# Tuning an antibody Fv against acyl carrier protein

The target is acyl carrier protein, a small, acidic protein that shuttles growing acyl chains during fatty acid synthesis. The site is a mostly helical surface where aspartates and glutamates lie among nonpolar side chains.

Target sequence: MDERFLKVTAIISEQLDVDIEKITLETSLIDDLEADSLDVVELIMAFEDEFGTKIDETALENIQTVDDIINAIS

Starting Fv: VH: QVQLVQSGAEVKKPGASVKVSCKASGYDFTSHSIHWVRQAPGQGLEWMGRIMTVIGYTKYAPRLQDRVTMTRDTSTSTVYMELSSLRSEDTAVYYCARRNRDKKIYWGQGTTVTVSS VL: DVVMTQSPLSLPVTLGQPASISCKSSQSLLSRYGSTLLNWFQQRPGQSPRRLIYWVSNRVSGVPDRFSGSGSGTDFTLKISRVEAEDVGVYYCMQELQLPYTFGQGTRLEIK

Co-folded model of the target and the binder:
């Protein structure tokens, strides 16, 4: 299991109160998990803190799924 | 109801290690990270680090990174914080804490660690 | 690390009067997403800390409305409109913009 996937899904599960076992690479933050705009901002900041990186603004606009997050922090 | 119960006070000599436990109840233990914060006498609060209880991954404050280890035991719903090579300036109350989505924080009762020669 | 500096460090106040606590950060706490990650904590004597205000001005549920926060960038203020006996304690600002999270040195509020 990819270390990045494990960390990303743990952060999502905690912040959105969702079952970690239901989160996949294809899971949409908005459509599947019903994240609002504040949720997304808080999640992105948590990812940046965890991985020690800043996600590019163009990538941010294109993030919809967990896989998009994984690619953006790589 | 969410509850964090910490182990009792410790008196240690310089150079020793201390391991403080934090037992969680009232929620699914793996659903939230546990943070550790300490407070030296008459001083402010210092964030020490965090453990993701579901996967055991940690992040530590850089100043403590070489001396602190956080672990968890999911079978007992308990997190441990171990601080090695103790110094007098490590004398503090050590708190475990859990964040909540509504921005409240659940705190343990605190564990006093005294380091004296 | 982001340094958080509070003033005053000791604040004697008459019951029923307002109190104001200043917090300054060594760098802006404005995230690139438009949120400002400044929190206020209260620690009553003999108790664990309690979050009062998150993201500058948002009261945590159950916190009395006599507590309010304001500020932007590097300068922040916590106000208590009418101090009550239960407000005695130490108040800390705290930044969550970047690791490690850091606290101000605390402001001790006392009734004179």
């Amino acid at each position: 299991m990819d270390e990045r996937f494990l960390k990303v899904t743990a952060i999502i599960s905690e912040q959105l109160d969702v079952d970690i076992e239901k989160i996949t690479l294809e899971t949409s933050l908005i459509d599947d998990l019903e994240a609002d705009s504040l949720d997304v901002v808080e999640l992105i900041m948590a990812f940046e803190d965890e991985f020690g990186t800043k996600i590019d603004e163009t990538a941010l606009e294109n993030i919809q799924t967990v896989d998009d997050i994984i690619n953006a922090i790589s | 109801q969410v509850q964090l119960v910490q182990s009792g006070a410790e008196v240690k000599k310089p150079g020793a290690s201390v391991k403080v436990s934090c037992k969680a109840s009232g929620y699914d233990f793996t659903s939230h990270s546990i943070h550790w914060v300490r407070q030296a006498p008459g001083q402010g609060l210092e964030w020490m680090g965090r453990i993701m209880t579901v996967i055991g991954y940690t992040k530590y404050a850089p100043r403590l990174q070489d001396r602190v280890t956080m672990t968890r035991d999911t079978s007992t719903s308990t997190v441990y914080m171990e601080l090695s090579s103790l110094r007098s300036e490590d004398t503090a109350v050590y708190y475990c804490a859990r964040r909540n989505r509504d921005k409240k924080i659940y705190w343990g009762q605190g564990t006093t660690v005294t380091v004296s020669s | 690390d982001v340094v958080m500096t509070q003033s005053p460090l000791s604040l004697p106040v008459t019951l029923g009067q307002p109190a104001s606590i200043s917090c300054k950060s060594s760098q802006s706490l404005l995230s690139r997403y438009g949120s400002t990650l400044l929190n206020w904590f209260q620690q009553r004597p003999g108790q664990s800390p309690r979050r009062l205000i998150y993201w500058v001005s948002n009261r945590v549920s159950g916190v009395p409305d006599r507590f309010s926060g304001s500020g932007s960038g590097t300068d922040f203020t916590l106000k208590i409109s009418r101090v009550e006996a239960e407000d005695v304690g130490v108040y800390y600002c705290m930044q969550e913009l970047q690791l490690p999270y850091t606290f101000g040195q605390g402001t001790r509020l006392e009734i004179k």

The structures here are modeled, so read every effect on binding as a prediction rather than a measurement. Residues are numbered sequentially along each chain, not by an antibody scheme. Each variant is built on the running best, initially the starting Fv, and compared with it.

## 1. Heavy-chain D28N+Y57D

Swapping in D28N+Y57D is predicted to make the Fv a far stronger binder. In CDR-H2, Tyr57 rests against target Glu3 and Lys7. Aspartate forms a salt bridge with that lysine, although it sits near the like charge of target Glu50. In CDR-H1, Asp28 has no steady contact, while neutral Asn28 grazes target Asp19, Ile20 and Glu21.

Heavy-chain Ser31 and His32 also gain hydrogen bonds, and Lys59 of the same chain loses one. Better charge matching could help at either substituted position, but this variant cannot divide the credit. Both substitutions carry forward.

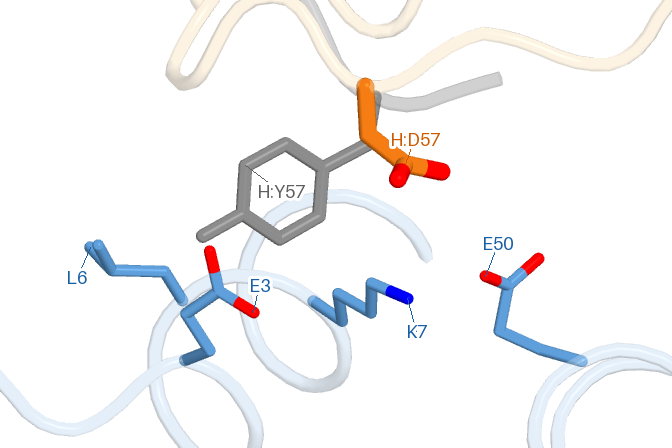
Heavy-chain Y57D, with the old side chain in gray, the new one in orange, and target Glu3, Leu6, Lys7 and Glu50 in blue. In every panel, a dashed line is a polar contact in that particular model; a bond that most other predictions lack is treated as absent in the text.

## 2. Heavy-chain N28Y+S31M

When you put N28Y+S31M into CDR-H1, predicted affinity falls. Ser31 hydrogen-bonds with target Ser13 and the backbone of Glu14 and Ile20. Methionine trades these bonds for contact with target Asp17 and Val18, and Tyr28 finds no steady partner. The lost polar network is a plausible cause, though neither substitution is tested alone. The running best stands.

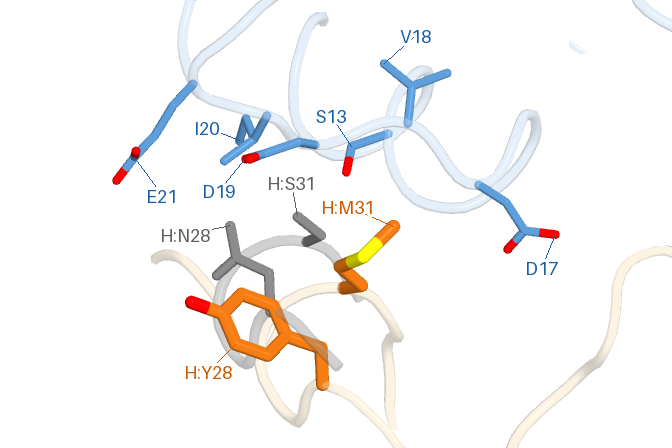
Heavy-chain N28Y+S31M with target Ser13 and Asp17 through Glu21.

## 3. Light-chain S35I

Were the Fv to take on S35I, the expected result would be improved binding. Ser35 in CDR-L1 only brushes target Met45, whereas isoleucine settles against both Val41 and Met45. Covering this nonpolar helical patch probably outweighs the loss of a hydrogen bond between heavy-chain Ser33 and target Glu14. S35I joins the running best.

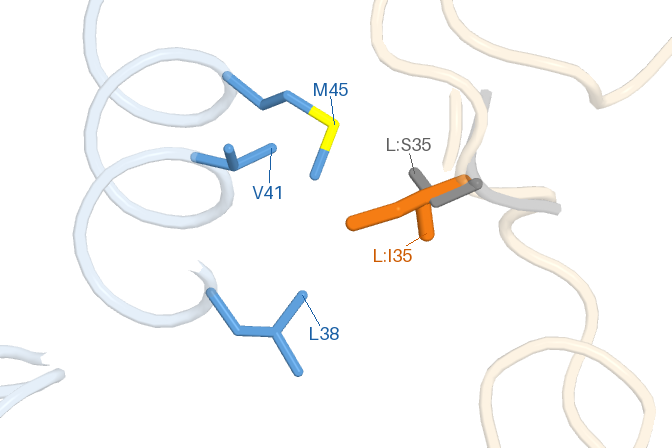
Light-chain S35I with target Leu38, Val41 and Met45.

## 4. Light-chain R32W

Computed binding strength for the R32W variant is far lower than for the running best. Arg32 in CDR-L1 forms a salt bridge with target Glu48, lies against Lys54 and hydrogen-bonds to the backbone of target Ile55. Tryptophan instead leans on target Asp56 and Glu57. A neutral ring seems a poor replacement for a positive charge among these acids, and it is dropped.

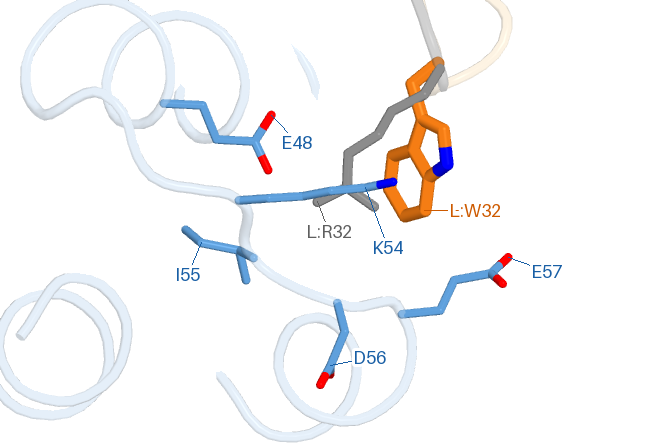
Light-chain R32W with target Glu48 and Lys54 through Glu57.

## 5. Light-chain R32W+Y33L

Swapping in R32W+Y33L leaves a much weaker predicted binder. Here Trp32 hydrogen-bonds to target Glu48 but cannot supply the salt bridge. Its CDR-L1 neighbor Tyr33 spans target Val41, Ile44, Met45 and Leu60 and also hydrogen-bonds to Glu48, while leucine reaches only Val41 and Ile44. Because R32W is very costly alone, leucine's share is unclear. Neither is kept.

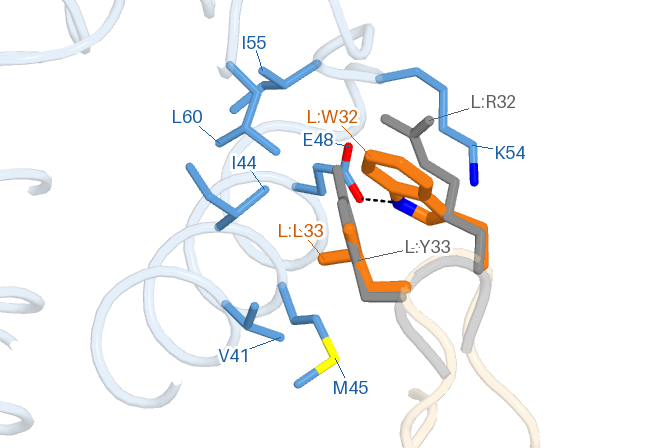
Light-chain R32W+Y33L with target Val41, Ile44, Met45, Glu48, Lys54, Ile55 and Leu60.

## 6. Heavy-chain R101L

When you put R101L into CDR-H3, modeled affinity drops. Leucine preserves arginine's contact with target Gln15, Leu16 and Asp17, but gives up the salt bridge to Asp39 and the hydrogen bond to the Leu16 backbone. Filling the space is apparently not enough without the charged, hydrogen-bonding tip. Arg101 stays.

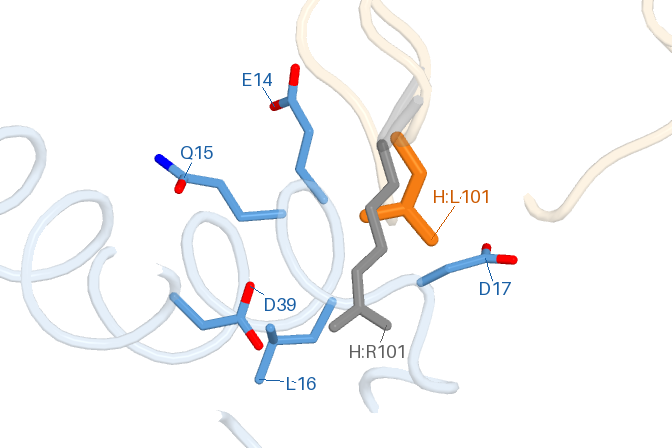
Heavy-chain R101L with target Glu14 through Asp17, and Asp39.

## 7. Heavy-chain I55V

Were the Fv to take on I55V, predicted binding would be essentially unchanged. Both side chains at this CDR-H2 position touch target Leu6 and Lys7, and heavy-chain Val54 picks up contact with target Ala10. Isoleucine's extra carbon seems dispensable, but with no clear gain the running best keeps it.

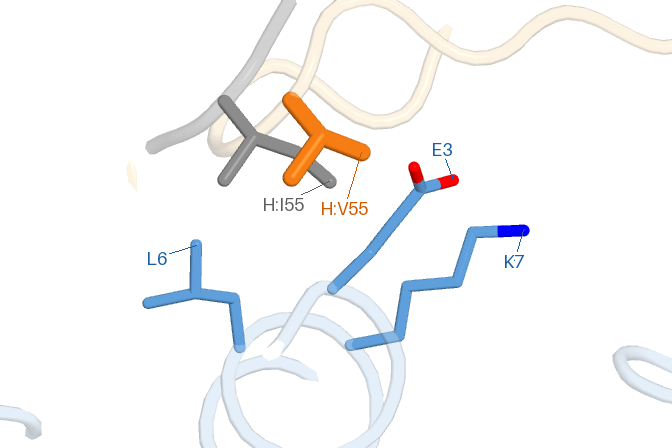
Heavy-chain I55V with target Glu3, Leu6 and Lys7.

## 8. Heavy-chain S33F

Modeled binding strength for the S33F variant is higher than for the running best. Ser33 in CDR-H1 holds target Glu14 through a backbone hydrogen bond. Phenylalanine retains that bond and lays its ring against target Ala10, Ile11 and Glu14, probably burying helical surface that serine is too small to cover. S33F carries forward.

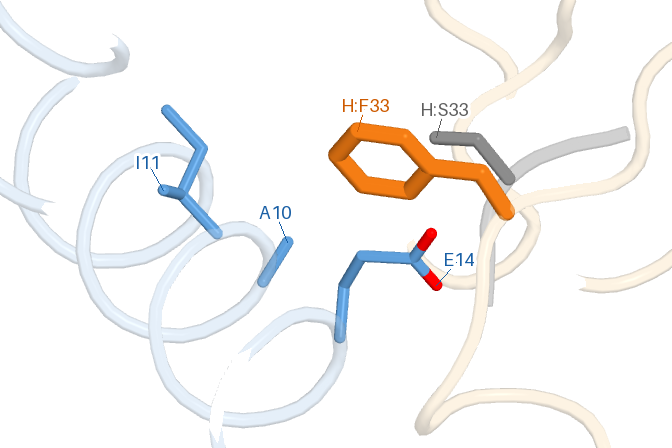
Heavy-chain S33F with target Ala10, Ile11 and Glu14.

## 9. Heavy-chain N100A

Swapping in N100A is expected to leave about as good a binder. Asparagine and alanine alike only skim target Asp17, so this CDR-H3 side chain appears to contribute little. Contacts gained and lost elsewhere have no clear net effect, and Asn100 remains.

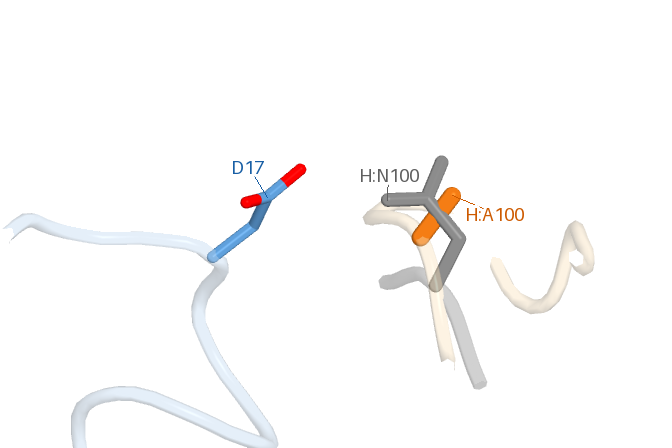
Heavy-chain N100A with target Asp17.

## 10. Heavy-chain R99L+N100S

When you put R99L+N100S into CDR-H3, computed affinity roughly holds. Leu99 gives up arginine's salt bridge and hardly reaches target Glu14, while Ser100 loses a faint contact with target Asp17. The contacts do not explain why losing this bridge costs so little. The running best is unchanged.

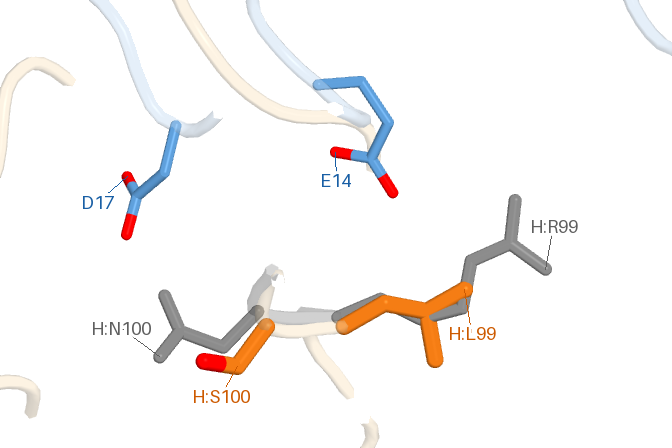
Heavy-chain R99L+N100S with target Glu14 and Asp17.

## 11. Heavy-chain D57Y

Were the Fv to take on D57Y, the predicted result would be a loss of affinity. The restored CDR-H2 tyrosine still touches target Lys7 but cannot form aspartate's salt bridge. Elsewhere, heavy-chain Lys59 gains a bridge to target Glu50, and heavy-chain Arg98 loses one to target Asp17. This reversal isolates part of variant 1 and suggests that Asp57 helps in its own right, probably through charge pairing. Aspartate stays.

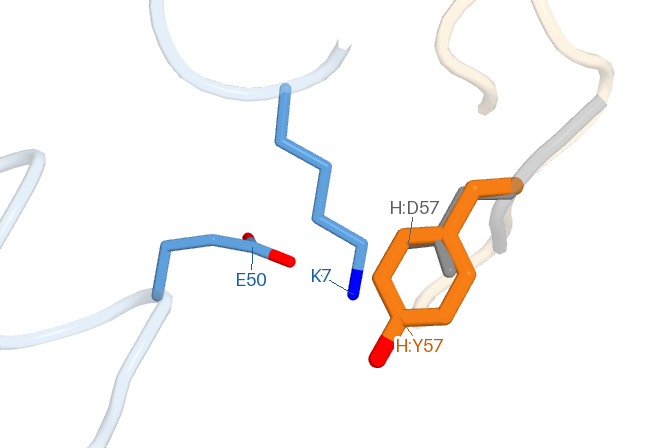
Heavy-chain D57Y with target Lys7 and Glu50.

## 12. Heavy-chain F33R+K103Y

Predicted binding strength for the F33R+K103Y variant is lower than for the running best. Arg33 in CDR-H1 makes salt bridges to target Glu14 and Glu50 but abandons phenylalanine's contact with Ala10 and Ile11. In CDR-H3, Tyr103 replaces lysine's salt bridge to target Glu42 with a hydrogen bond and close contact. Either substitution could be responsible, so new salt bridges alone guarantee nothing. Both are set aside.

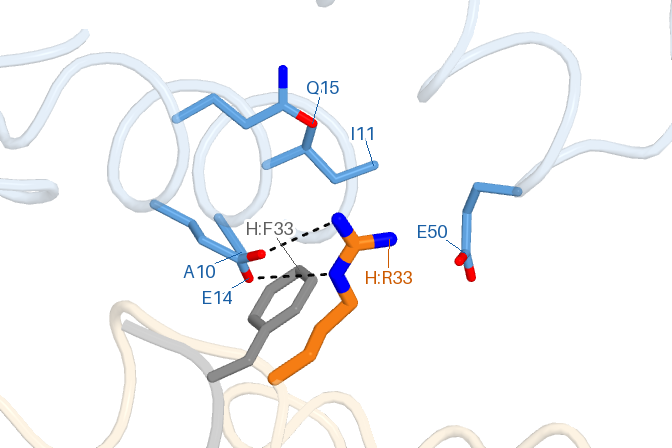
Heavy-chain F33R with target Ala10, Ile11, Glu14, Gln15 and Glu50.

## 13. Heavy-chain D57W

Swapping in D57W is predicted to leave a far weaker binder. Tryptophan lies against target Glu3 and Lys7 without aspartate's salt bridge, and heavy-chain Ile55 loses its own contact with that lysine. As with tyrosine, aromatic bulk seems unable to replace the negative charge at this CDR-H2 position. Asp57 is retained.

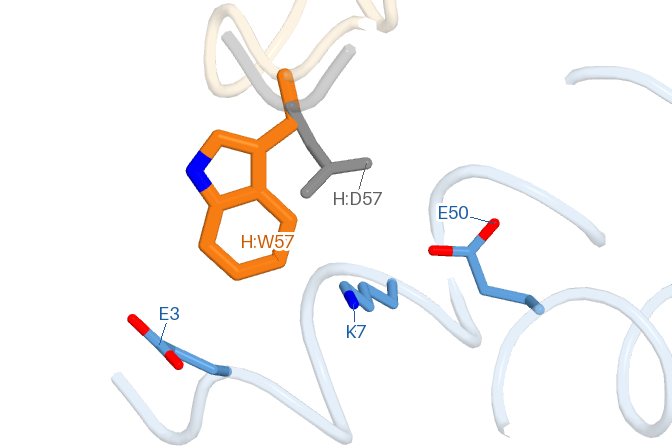
Heavy-chain D57W with target Glu3, Lys7 and Glu50.

## 14. Heavy-chain F33H + light-chain Y33L

When you put heavy-chain F33H + light-chain Y33L into the Fv, expected affinity falls. In CDR-H1, histidine touches target Ala10 and hydrogen-bonds to Glu14, but lacks phenylalanine's Ile11 contact and backbone hydrogen bond. In CDR-L1, leucine keeps target Val41, Ile44 and Met45 but loses Glu48 and Leu60. Both cover less of the target, so either may contribute, and neither is kept.

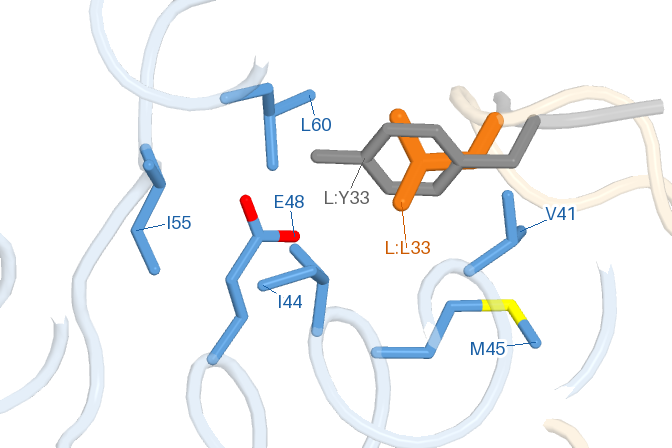
Light-chain Y33L with target Val41, Ile44, Met45, Glu48, Ile55 and Leu60.

## 15. Light-chain R32W

Were the Fv, now carrying heavy-chain Phe33, to take on light-chain R32W, modeled binding would weaken. Tryptophan contacts only target Glu57, forfeiting arginine's links to target Glu48, Lys54 and Ile55. The penalty is milder than in variant 4, but it again points to a need for arginine's charge and hydrogen bonding. Arg32 stays.

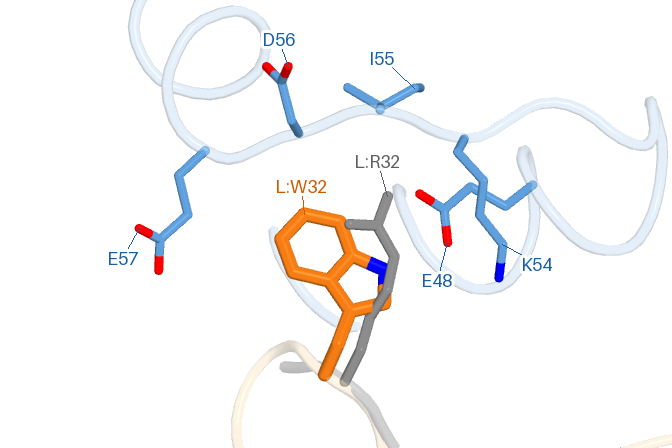
Light-chain R32W with target Glu48, Lys54, Ile55, Asp56 and Glu57.

## 16. Heavy-chain I55W + light-chain Y33M

Computed binding strength for heavy-chain I55W + light-chain Y33M is below that of the running best. Tryptophan in CDR-H2 meets target Leu6 and Lys7, as isoleucine does, though nearby heavy-chain Met52 and Asp57 lose some contact. Methionine in CDR-L1 covers target Val41, Ile44 and Met45 but misses Leu60 and tyrosine's hydrogen bond to Glu48. This echoes Y33L, although the bulky tryptophan may also matter. The pair is dropped.

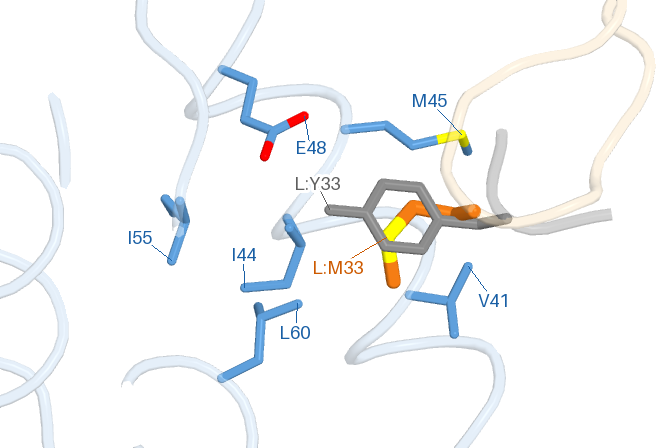
Light-chain Y33M with target Val41, Ile44, Met45, Glu48, Ile55 and Leu60.

## 17. Heavy-chain F33T

Swapping in F33T is expected to give a weaker binder. Threonine keeps the backbone hydrogen bond to target Glu14 and adds one from its side chain, but the ring's contact with Ala10 and Ile11 disappears. Together with variant 8, this suggests that nonpolar coverage is worth more at this CDR-H1 position than an extra hydrogen bond. Phe33 remains.

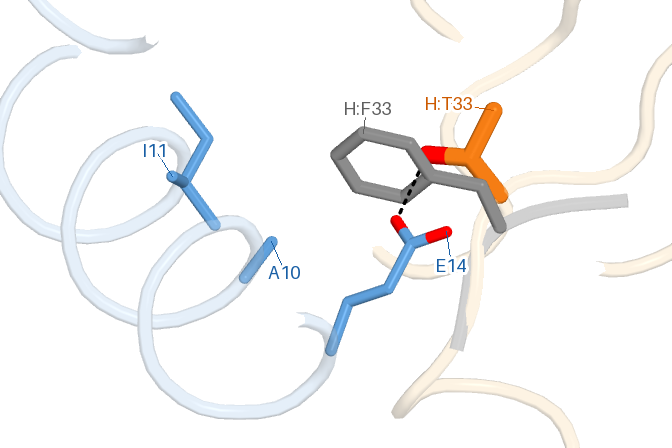
Heavy-chain F33T with target Ala10, Ile11 and Glu14.

## 18. Heavy-chain F33W+R98N

When you put F33W+R98N into the Fv, predicted affinity falls sharply. Trp33 still covers target Ala10, Ile11 and Glu14 but loses the backbone hydrogen bond, and heavy-chain Ser31 loses bonds to target Ser13 and Ile20. In CDR-H3, Asn98 offers no steady contact in place of arginine's salt bridge to target Asp17. The larger ring may displace CDR-H1, the missing charge may matter, or both. Neither substitution is kept.

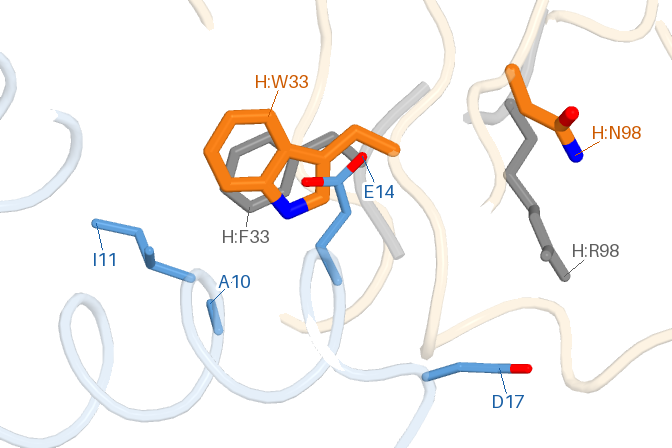
Heavy-chain F33W+R98N with target Ala10, Ile11, Glu14 and Asp17.

## The resulting Fv

The best design overall is variant 8, which carries heavy-chain D28N+S33F+Y57D and light-chain S35I. It is predicted to bind far better than the starting Fv, and its interface is modeled with confidence.

Final Fv: VH: QVQLVQSGAEVKKPGASVKVSCKASGYNFTSHFIHWVRQAPGQGLEWMGRIMTVIGDTKYAPRLQDRVTMTRDTSTSTVYMELSSLRSEDTAVYYCARRNRDKKIYWGQGTTVTVSS VL: DVVMTQSPLSLPVTLGQPASISCKSSQSLLSRYGITLLNWFQQRPGQSPRRLIYWVSNRVSGVPDRFSGSGSGTDFTLKISRVEAEDVGVYYCMQELQLPYTFGQGTRLEIK

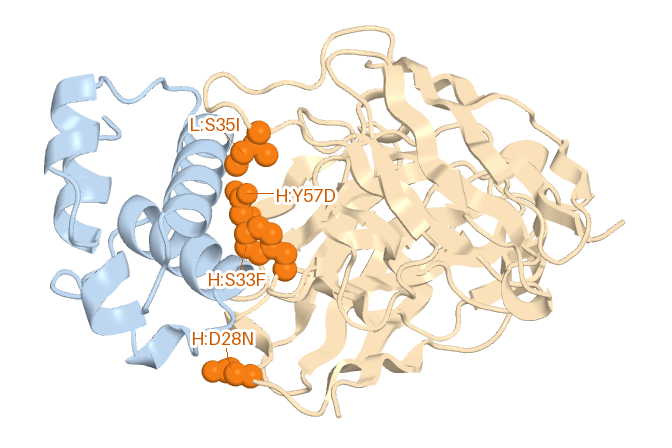
The whole final complex, with the target in pale blue, the Fv in pale orange and the side chains that differ from the start as orange spheres.

## What this target wants from a binder

The predictions favor positive side chains facing the target's acids. The clearest cases are light-chain Arg32 at target Glu48 and heavy-chain Arg101 at target Asp39. Heavy-chain Arg98 and Lys103 may serve likewise, though they are only changed alongside other residues. At target Lys7 the preference reverses, and aspartate is favored at heavy-chain position 57.

They also favor fitted nonpolar side chains on the helices: heavy-chain Phe33 over target Ala10 and Ile11, and light-chain Ile35 over target Val41 and Met45. Paired substitutions give weaker support for keeping light-chain Tyr33, which combines a broad ring with a hydrogen bond, and the small polar heavy-chain Asn28 and Ser31. The heavy chain tolerates I55V, N100A and R99L+N100S with no predicted gain.

On this computed evidence, avoid hydrophobic replacements for light-chain Arg32 or heavy-chain Arg101, aromatic rings at heavy-chain position 57, and small polar side chains in place of heavy-chain Phe33.